# Substitutions in a minibinder against a thioesterase family protein

The target was a thioesterase family protein from the Terrabacteria group, and the sequence used may represent one domain of it. Its binding site combined a strand available for backbone pairing with neighboring helices and loops.

Target sequence: MDYNLKLGMKYISKKIVKEEDTAAKFGSGDIYVFSTPSMVGLMENAAMNAVQSELGEKYSTVGIHLDVKHLAATPMDMEVRAEAMLKEIDGKKLVFWIEVFDEKKKIGEGYHSRFIIDKEKFMNKINMK

Starting minibinder, 63 residues: SDVLASLRVDFTFNDDDGYFDVEVRLEDRDGNVRYRTRRVPAPAVLDFSGLAYLKWLLVSDFS

Predicted complex (target, then binder):
């Protein structure tokens, strides 16, 4: 085993809401506010980055579970941040608690699970099929 | 309402045939529910991010 993950590892991913991040651009509405798909992408980015430096170049993670809520709207040009913390390790399964904020309020929260893969072994298994 | 949307996604790996079973449930603030299940080959999971997956759900027909 080439890595040592610990509960409480965390990361904060930030971005400014741009037009491409809005509900209007995702076909889920005609309102220029931070879309649910964009919020989830930021949440996944934070969870991935919370552990990736410890995993090194040999390993990666893939998302396998989301149970999240989008709680409030955020206008364009406001900063948003997703704060992910590693809460549970079960073999190769990692469970994160993630909260999302804009400049004024909490706008999202939920659980996200990722599964650790050995990139070379995973690709070898796929190629043998 | 007290939430704009709630989303649940589960991937379950079927080792025997190299596929994931994907279950997606999205409920919007108006109470409209989009629910889909689909099987995807294991390699496709590497190309799925939460953003790409939700875009696929919201703009694609899950038939």
């Amino acid at each position: 085993m080439d890595y040592n993950l610990k509960l409480g590892m965390k990361y904060i991913s930030k971005k400014i809401v741009k037009e491409e991040d809005t509900a209007a651009k995702f076909g889920s509405g005609d309102i220029y506010v931070f879309s649910t798909p964009s919020m989830v992408g930021l949440m996944e980015n934070a969870a991935m980055n919370a552990v990736q430096s410890e995993l090194g170049e040999k390993y990666s993670t893939v998302g396998i579970h989301l149970d999240v809520k989008h709680l409030a709207a955020t206008p364009m040009d406001m900063e948003v941040r997703a704060e992910a913390m590693l809460k549970e390790i079960d073999g190769k399964k990692l469970v994160f608690w993630i909260e999302v904020f804009d400049e004024k309020k909490k706008i999202g929260e939920g659980y996200h699970s990722r599964f650790i893969i050995d990139k070379e072994k995973f690709m070898n298994k796929i190629n043998m099929k | 309402s007290d939430v704009l949307a709630s989303l649940r996604v589960d991937f379950t790996f079927n080792d025997d045939d190299g596929y994931f079973d994907v279950e997606v449930r999205l409920e919007d603030r108006d109470g409209n529910v989009r629910y889909r299940t689909r099987r995807v080959p294991a390699p496709a999971v590497l190309d799925f991010s939460g953003l790409a997956y939700l875009k696929w759900l919201l703009v694609s027909d899950f038939s």

The site comprised the target strand from V62 to H70, a helical surface from T36 to E44, and a second helical patch around F122 and I126. All structures and binding effects described here were computed, and none was measured. Each round modified the best design so far, and substitutions were carried forward only when the round improved on it. Substitutions always refer to the binder.

## Round 1: L7V/V9K/P43A

In the binder's first strand, L7 lay against target V40 and V68, and V9 against target L66. Binder P43, in the first helix, met target I126. L7V/V9K/P43A gave a far poorer predicted binder and was discarded.

The strand kept its backbone hydrogen bonds, and K9 formed a salt bridge with target E44. However, V7 traded side-chain contact with target V68 for L66, and A43 hardly reached target I126. Placing a charge beside hydrophobic L66 may have cost more than the salt bridge returned, although no substitution was isolated.

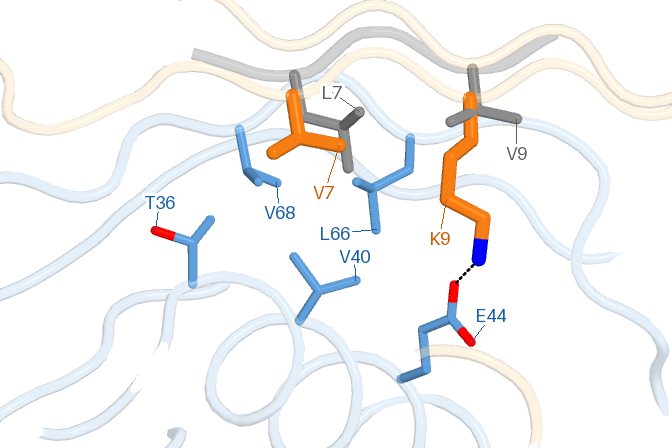
L7V and V9K, with old side chains in gray, new ones in orange, and target T36, V40, E44, L66 and V68 in blue. Only one of the repeated predictions is pictured each time, with dashes for its possible hydrogen bonds; the description keeps to bonds found in a majority of the models.

## Round 2: A5M/D16A/G18A/L46H

Binder A5 paired with the backbone of target H70, and L46 in the first helix rested on target F122. Loop residues D16 and G18 had little or no target contact. With all four replaced, predicted binding was about the same, so the starting design stayed.

M5 added contact with target T36, while H46 had no steady partner. A gain and a loss may have cancelled.

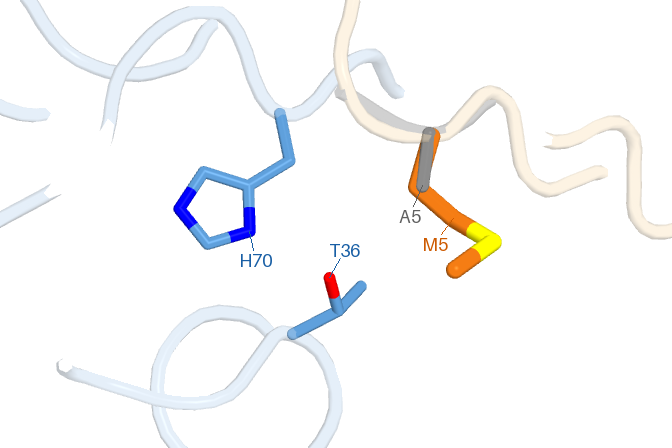
A5M with target T36 and H70.

## Round 3: F11D/A42W/L46F/S49Y

Binder F11, in the first strand, lay against target I64, and L46 against target F122. Binder A42 and S49 only grazed target F122 and E44, respectively. The variant was a poorer predicted binder and was dropped.

D11 kept the backbone bond and contact with target I64. W42 met target I126, F46 moved to target M123, Y49 found no steady partner, and binder L7 lost its packing with target V68. A carboxylate beside hydrophobic I64 was one plausible cost among several.

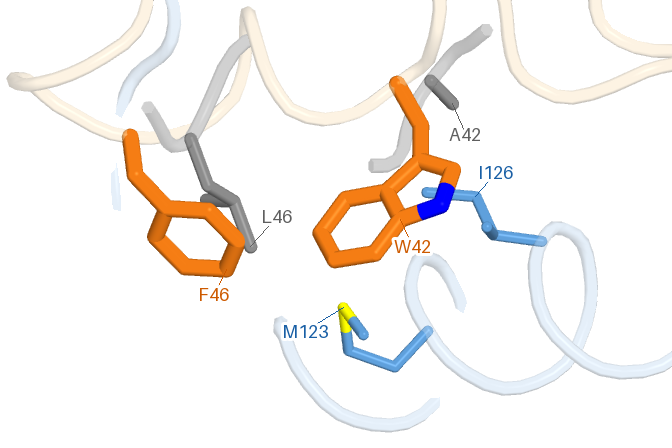
L46F and A42W with target M123 and I126, the old binder superimposed on the new pose.

## Round 4: V3M/L51A

V3, in the binder's opening loop, touched target K69, while L51 in the second helix contacted target F26 and P37. V3M/L51A produced a better predicted binder, which became the best design so far.

M3 still touched target K69. A51 retained target P37 and made a backbone hydrogen bond to target E44. Binder F48 and K55 gained target G63 and P37, respectively, although the salt bridge from D15 to target K125 and the contact of L54 with target V40 disappeared. The smaller side chain may have let the helix settle differently, but a contribution from M3 could not be excluded.

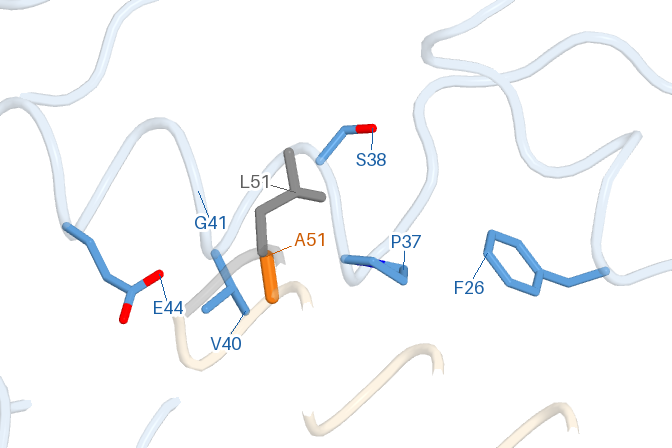
L51A with target F26, P37, S38, V40, G41 and E44.

## Round 5: V9M/P43A/K55R

Binder V9 paired with and lay against target L66, P43 met target I126, and K55 in the second helix contacted target F26 and P37. Together the substitutions made a better predicted binder, and all three were kept.

M9 preserved both interactions with target L66, while A43 scarcely reached target I126. R55 stayed on target P37 and hydrogen-bonded to S38. Binder M3 shifted from target K69 to H70, A72 and A73, as L4 lost its hold on target H70. The arginine's hydrogen bond and a longer, still uncharged side chain at position 9 were both possible contributors.

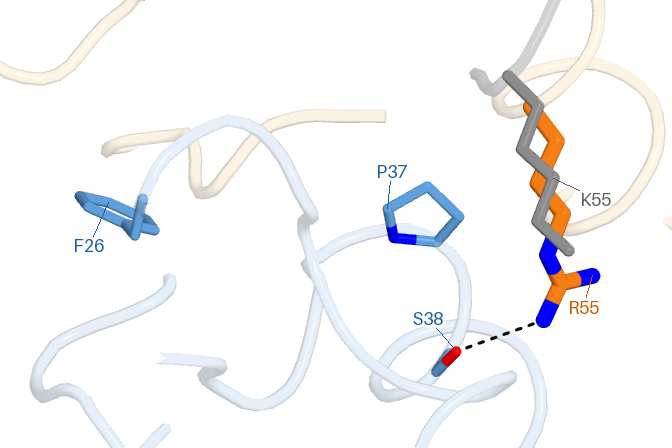
K55R with target F26, P37 and S38.

## Round 6: G50A

G50, in the binder's second helix, made a backbone hydrogen bond to target E44. G50A alone yielded a better predicted binder and was carried forward.

A50 lacked that bond and only brushed target V40, E44 and L66. Elsewhere, binder F11 gained target G63, and V45 gained target F122. Alanine favors helices more than glycine does, so the benefit may have come from a steadier helix.

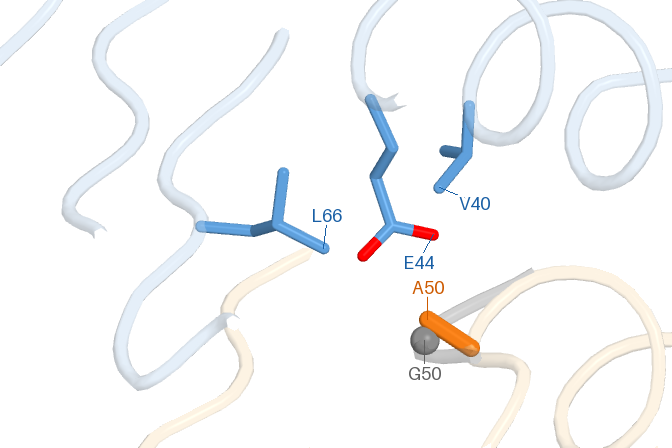
G50A with target V40, E44 and L66.

## Round 7: A5T/L7V/G18D/A42L

Binder A5 and L7 paired with the backbones of target H70 and V68, with L7 also packing against V68. Binder G18 had no steady contact, and A42 touched target I126. The result was a better predicted binder, and all four substitutions were retained.

T5 and V7 kept the backbone bonds, D18 just reached target K129, and L42 settled on target F122. Binder F13 gained target I64, while D2 left target A23. Threonine and valine are β-branched and favor strands, which may have helped alongside the leucine's hydrophobic contact. L7V had also appeared in round 1, so that loss had not ruled it out.

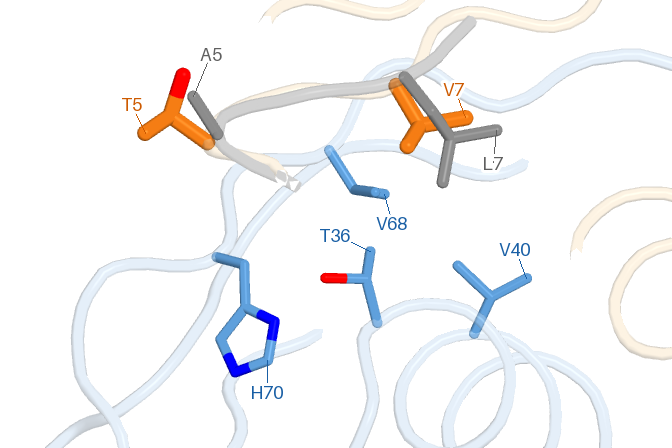
L7V and A5T with target T36, V40, V68 and H70.

## Round 8: R8L

R8, in the binder's first strand, lay against target H65. R8L left predicted binding essentially unchanged and was not kept.

L8 contacted target D67 instead, suggesting that a positive charge was not needed here.

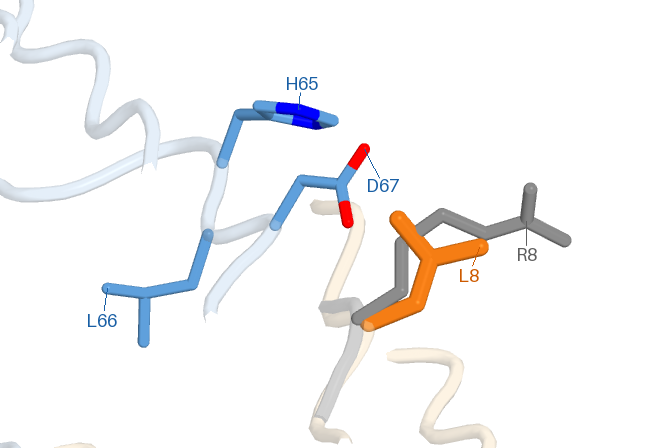
R8L with target H65, L66 and D67.

## Round 9: R8F/F11H/L42F/A51G

Binder R8 touched target H65, F11 covered target G63 and I64, and L42 met target F122. Binder A51 lightly touched target P37, V40, G41 and E44. This combination was a poorer predicted binder than the best design so far and was set aside.

F8 spanned target H65 and D67, H11 hydrogen-bonded to the backbone of target G63, and F42 reached target F122 and K125. Binder S49, A50 and G51 all hydrogen-bonded to target E44, but M9 and V45 lost their packing with target L66 and V62. The added polar bonds may not have repaid the lost hydrophobic contact, and glycine may have loosened the helix.

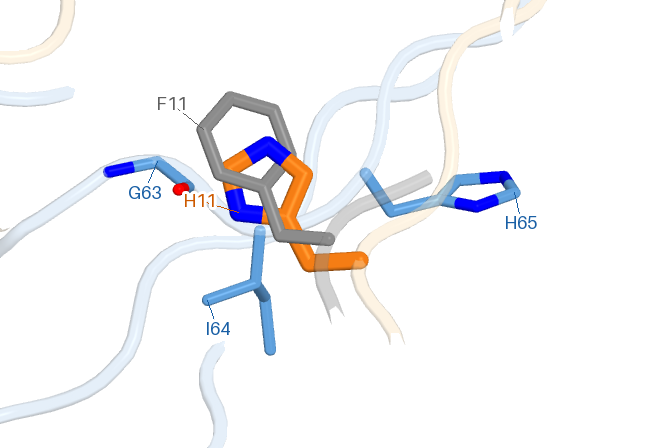
F11H with target G63, I64 and H65.

## Round 10: T5N/A51L/L54G

Binder T5 paired with target H70. In the second helix, A51 skimmed the target surface around G41, and L54 lay on target P37 and V40. A far poorer predicted binder resulted, and it was discarded.

N5 kept the backbone bond, L51 met target N45, and G54 made a backbone hydrogen bond to target E44. Binder F11 lost target G63, and F13 lost target I64, despite new contacts at binder D2 and V7. Removing the leucine at 54 while adding bulk at 51 probably disturbed how the helix sat.

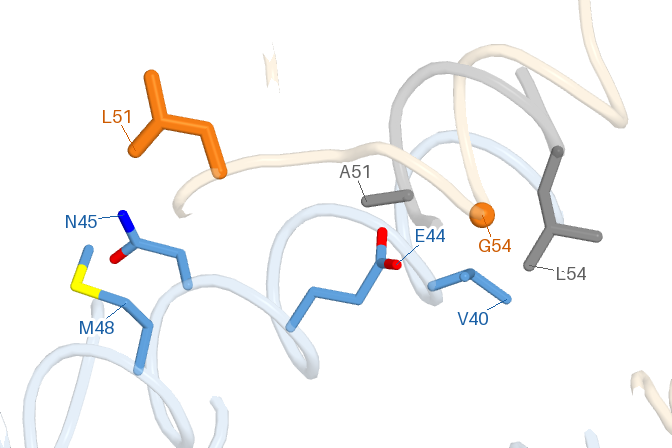
A51L and L54G with target V40, E44, N45 and M48, the old binder superimposed on the new pose.

## Round 11: S1G/L4I/S60E

In the binder's opening loop, S1 grazed target A23 and A24, and L4 rested on target T36. S60, in the second helix, had no steady target contact. The variant was a comparable predicted binder and was not adopted.

I4 kept target T36 and added a backbone hydrogen bond to it, while G1 and E60 made little or no contact. These positions seemed too peripheral to matter much.

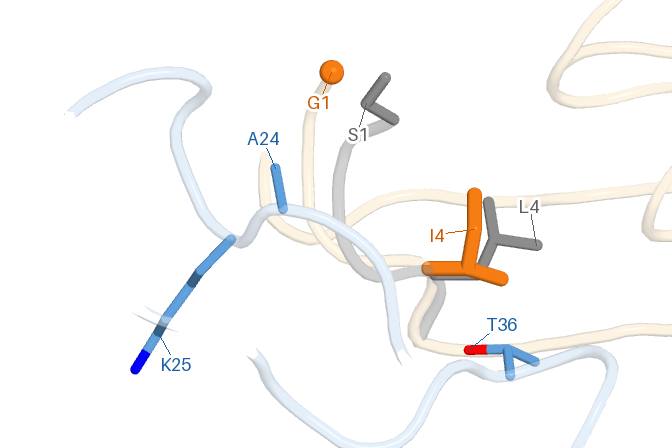
L4I and S1G with target A24, K25 and T36.

## Round 12: S1G/R8L

Binder S1 lay loosely by target A23 and A24, and R8 contacted target H65. S1G/R8L made no appreciable difference to predicted binding, and the best design so far stood.

G1 had no steady partner, and L8 again met target D67, consistent with tolerance at both positions.

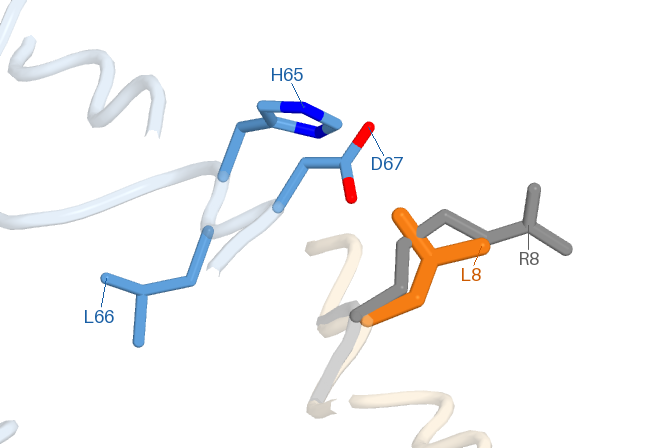
R8L beside target H65, L66 and D67.

## Round 13: R8W/F11D/D18E

Binder R8 touched target H65, and D18 just reached target K129. Binder F11 lay over target G63 and I64 and paired with the I64 backbone. Replacing all three gave a far poorer predicted binder, which was rejected.

The pose shifted, and D11 left the target strand for a salt bridge with target K93. W8 stayed on target H65, and E18 remained marginal. Binder F13 gained target F115, while S6 lost target K69. Loss of the phenylalanine was the likeliest cause, in line with rounds 3 and 9, though it was never tested alone.

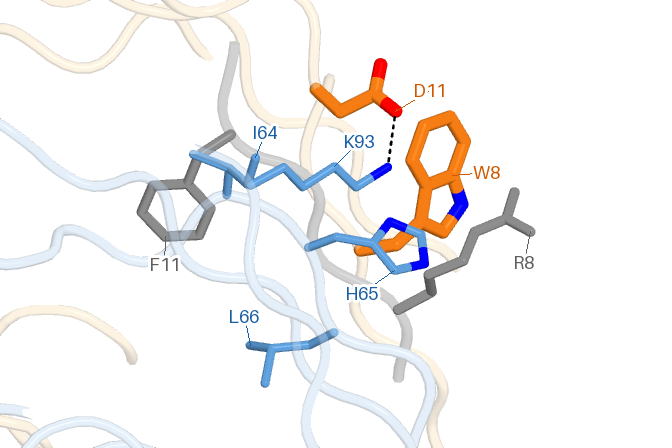
F11D and R8W with target I64, H65, L66 and K93, the old binder superimposed on the new pose.

## Round 14: L4I/R8L

Binder L4 and R8 contacted target T36 and H65, respectively. The double variant was about as good a predicted binder as the best design so far and did not replace it.

I4 again added a backbone bond to target T36, and L8 met target D67. Neither rearrangement appeared to carry much weight.

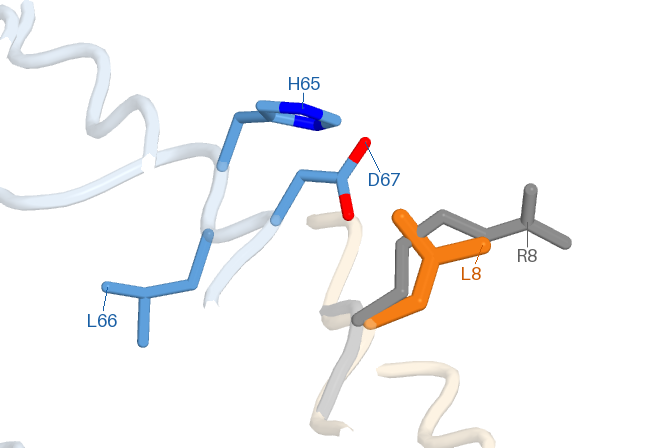
R8L near target H65, L66 and D67.

## Round 15: L4I

Binder L4, which rested on target T36, was changed alone. Predicted binding stayed about level, and leucine remained.

I4 made its backbone bond to target T36, and binder A43 gained target I126, but M3 lost target H70, A72 and A73. The opening loop seemed able to exchange contacts at little cost.

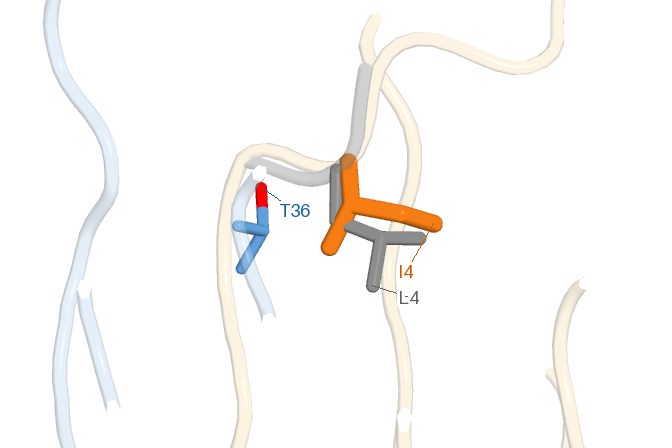
L4I with target T36.

## Round 16: M3A/R55K

Binder M3 contacted target H70, A72 and A73, while R55 lay on target P37 and hydrogen-bonded to S38. M3A/R55K was neither a clearly better nor a clearly poorer predicted binder and was not kept.

A3 had no steady contact, and K55 lay against target F26 and P37. Thus neither the methionine's contacts nor the bond to target S38 appeared essential, which cautioned against crediting arginine for round 5.

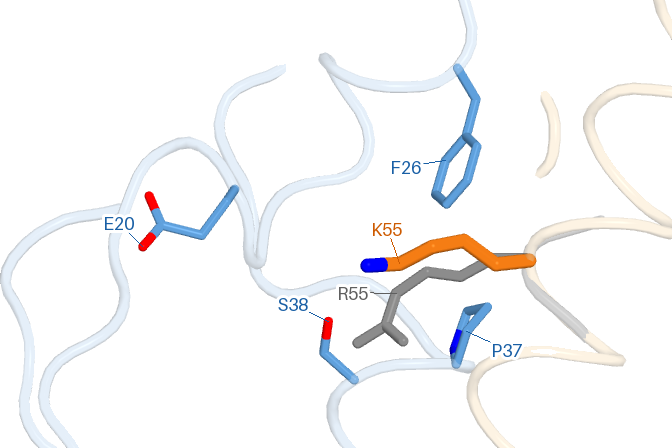
R55K with target E20, F26, P37 and S38.

## The final design

The best design overall came from round 7 and carried V3M/A5T/L7V/V9M/G18D/A42L/P43A/G50A/L51A/K55R. It was a far better predicted binder than the starting design, with a confidently modelled interface.

Final sequence: SDMLTSVRMDFTFNDDDDYFDVEVRLEDRDGNVRYRTRRVPLAAVLDFSAAAYLRWLLVSDFS

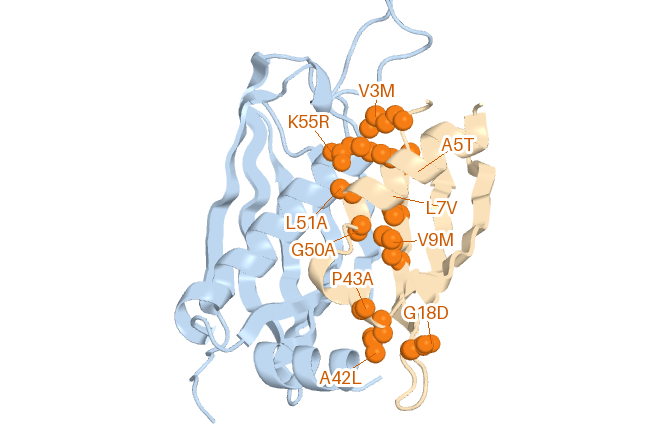
The final complex, with the target in pale blue, the binder in pale orange, and side chains that differ from the start as orange spheres.

## What this target wants from a binder

The predictions favored a binder strand whose positions 5, 7, 9 and 11 paired with the backbones of target H70, V68, L66 and I64. The best design had β-branched residues at 5 and 7, methionine at 9 and phenylalanine at 11. Hydrophobic binder L42, V45 and L46 gathered on target F122, while L54, L58 and a long basic side chain at 55 covered target P37. Alanine was favored at binder positions 50 and 51, although only G50A was shown to help on its own. Positions 1, 3, 4, 8 and 60 tolerated change.

The predictions disfavored combinations that put a charge at binder position 9, a polar residue at 11, or glycine in the second helix. New salt bridges and hydrogen bonds did not rescue those designs, suggesting that hydrophobic packing and stable secondary structure should come first.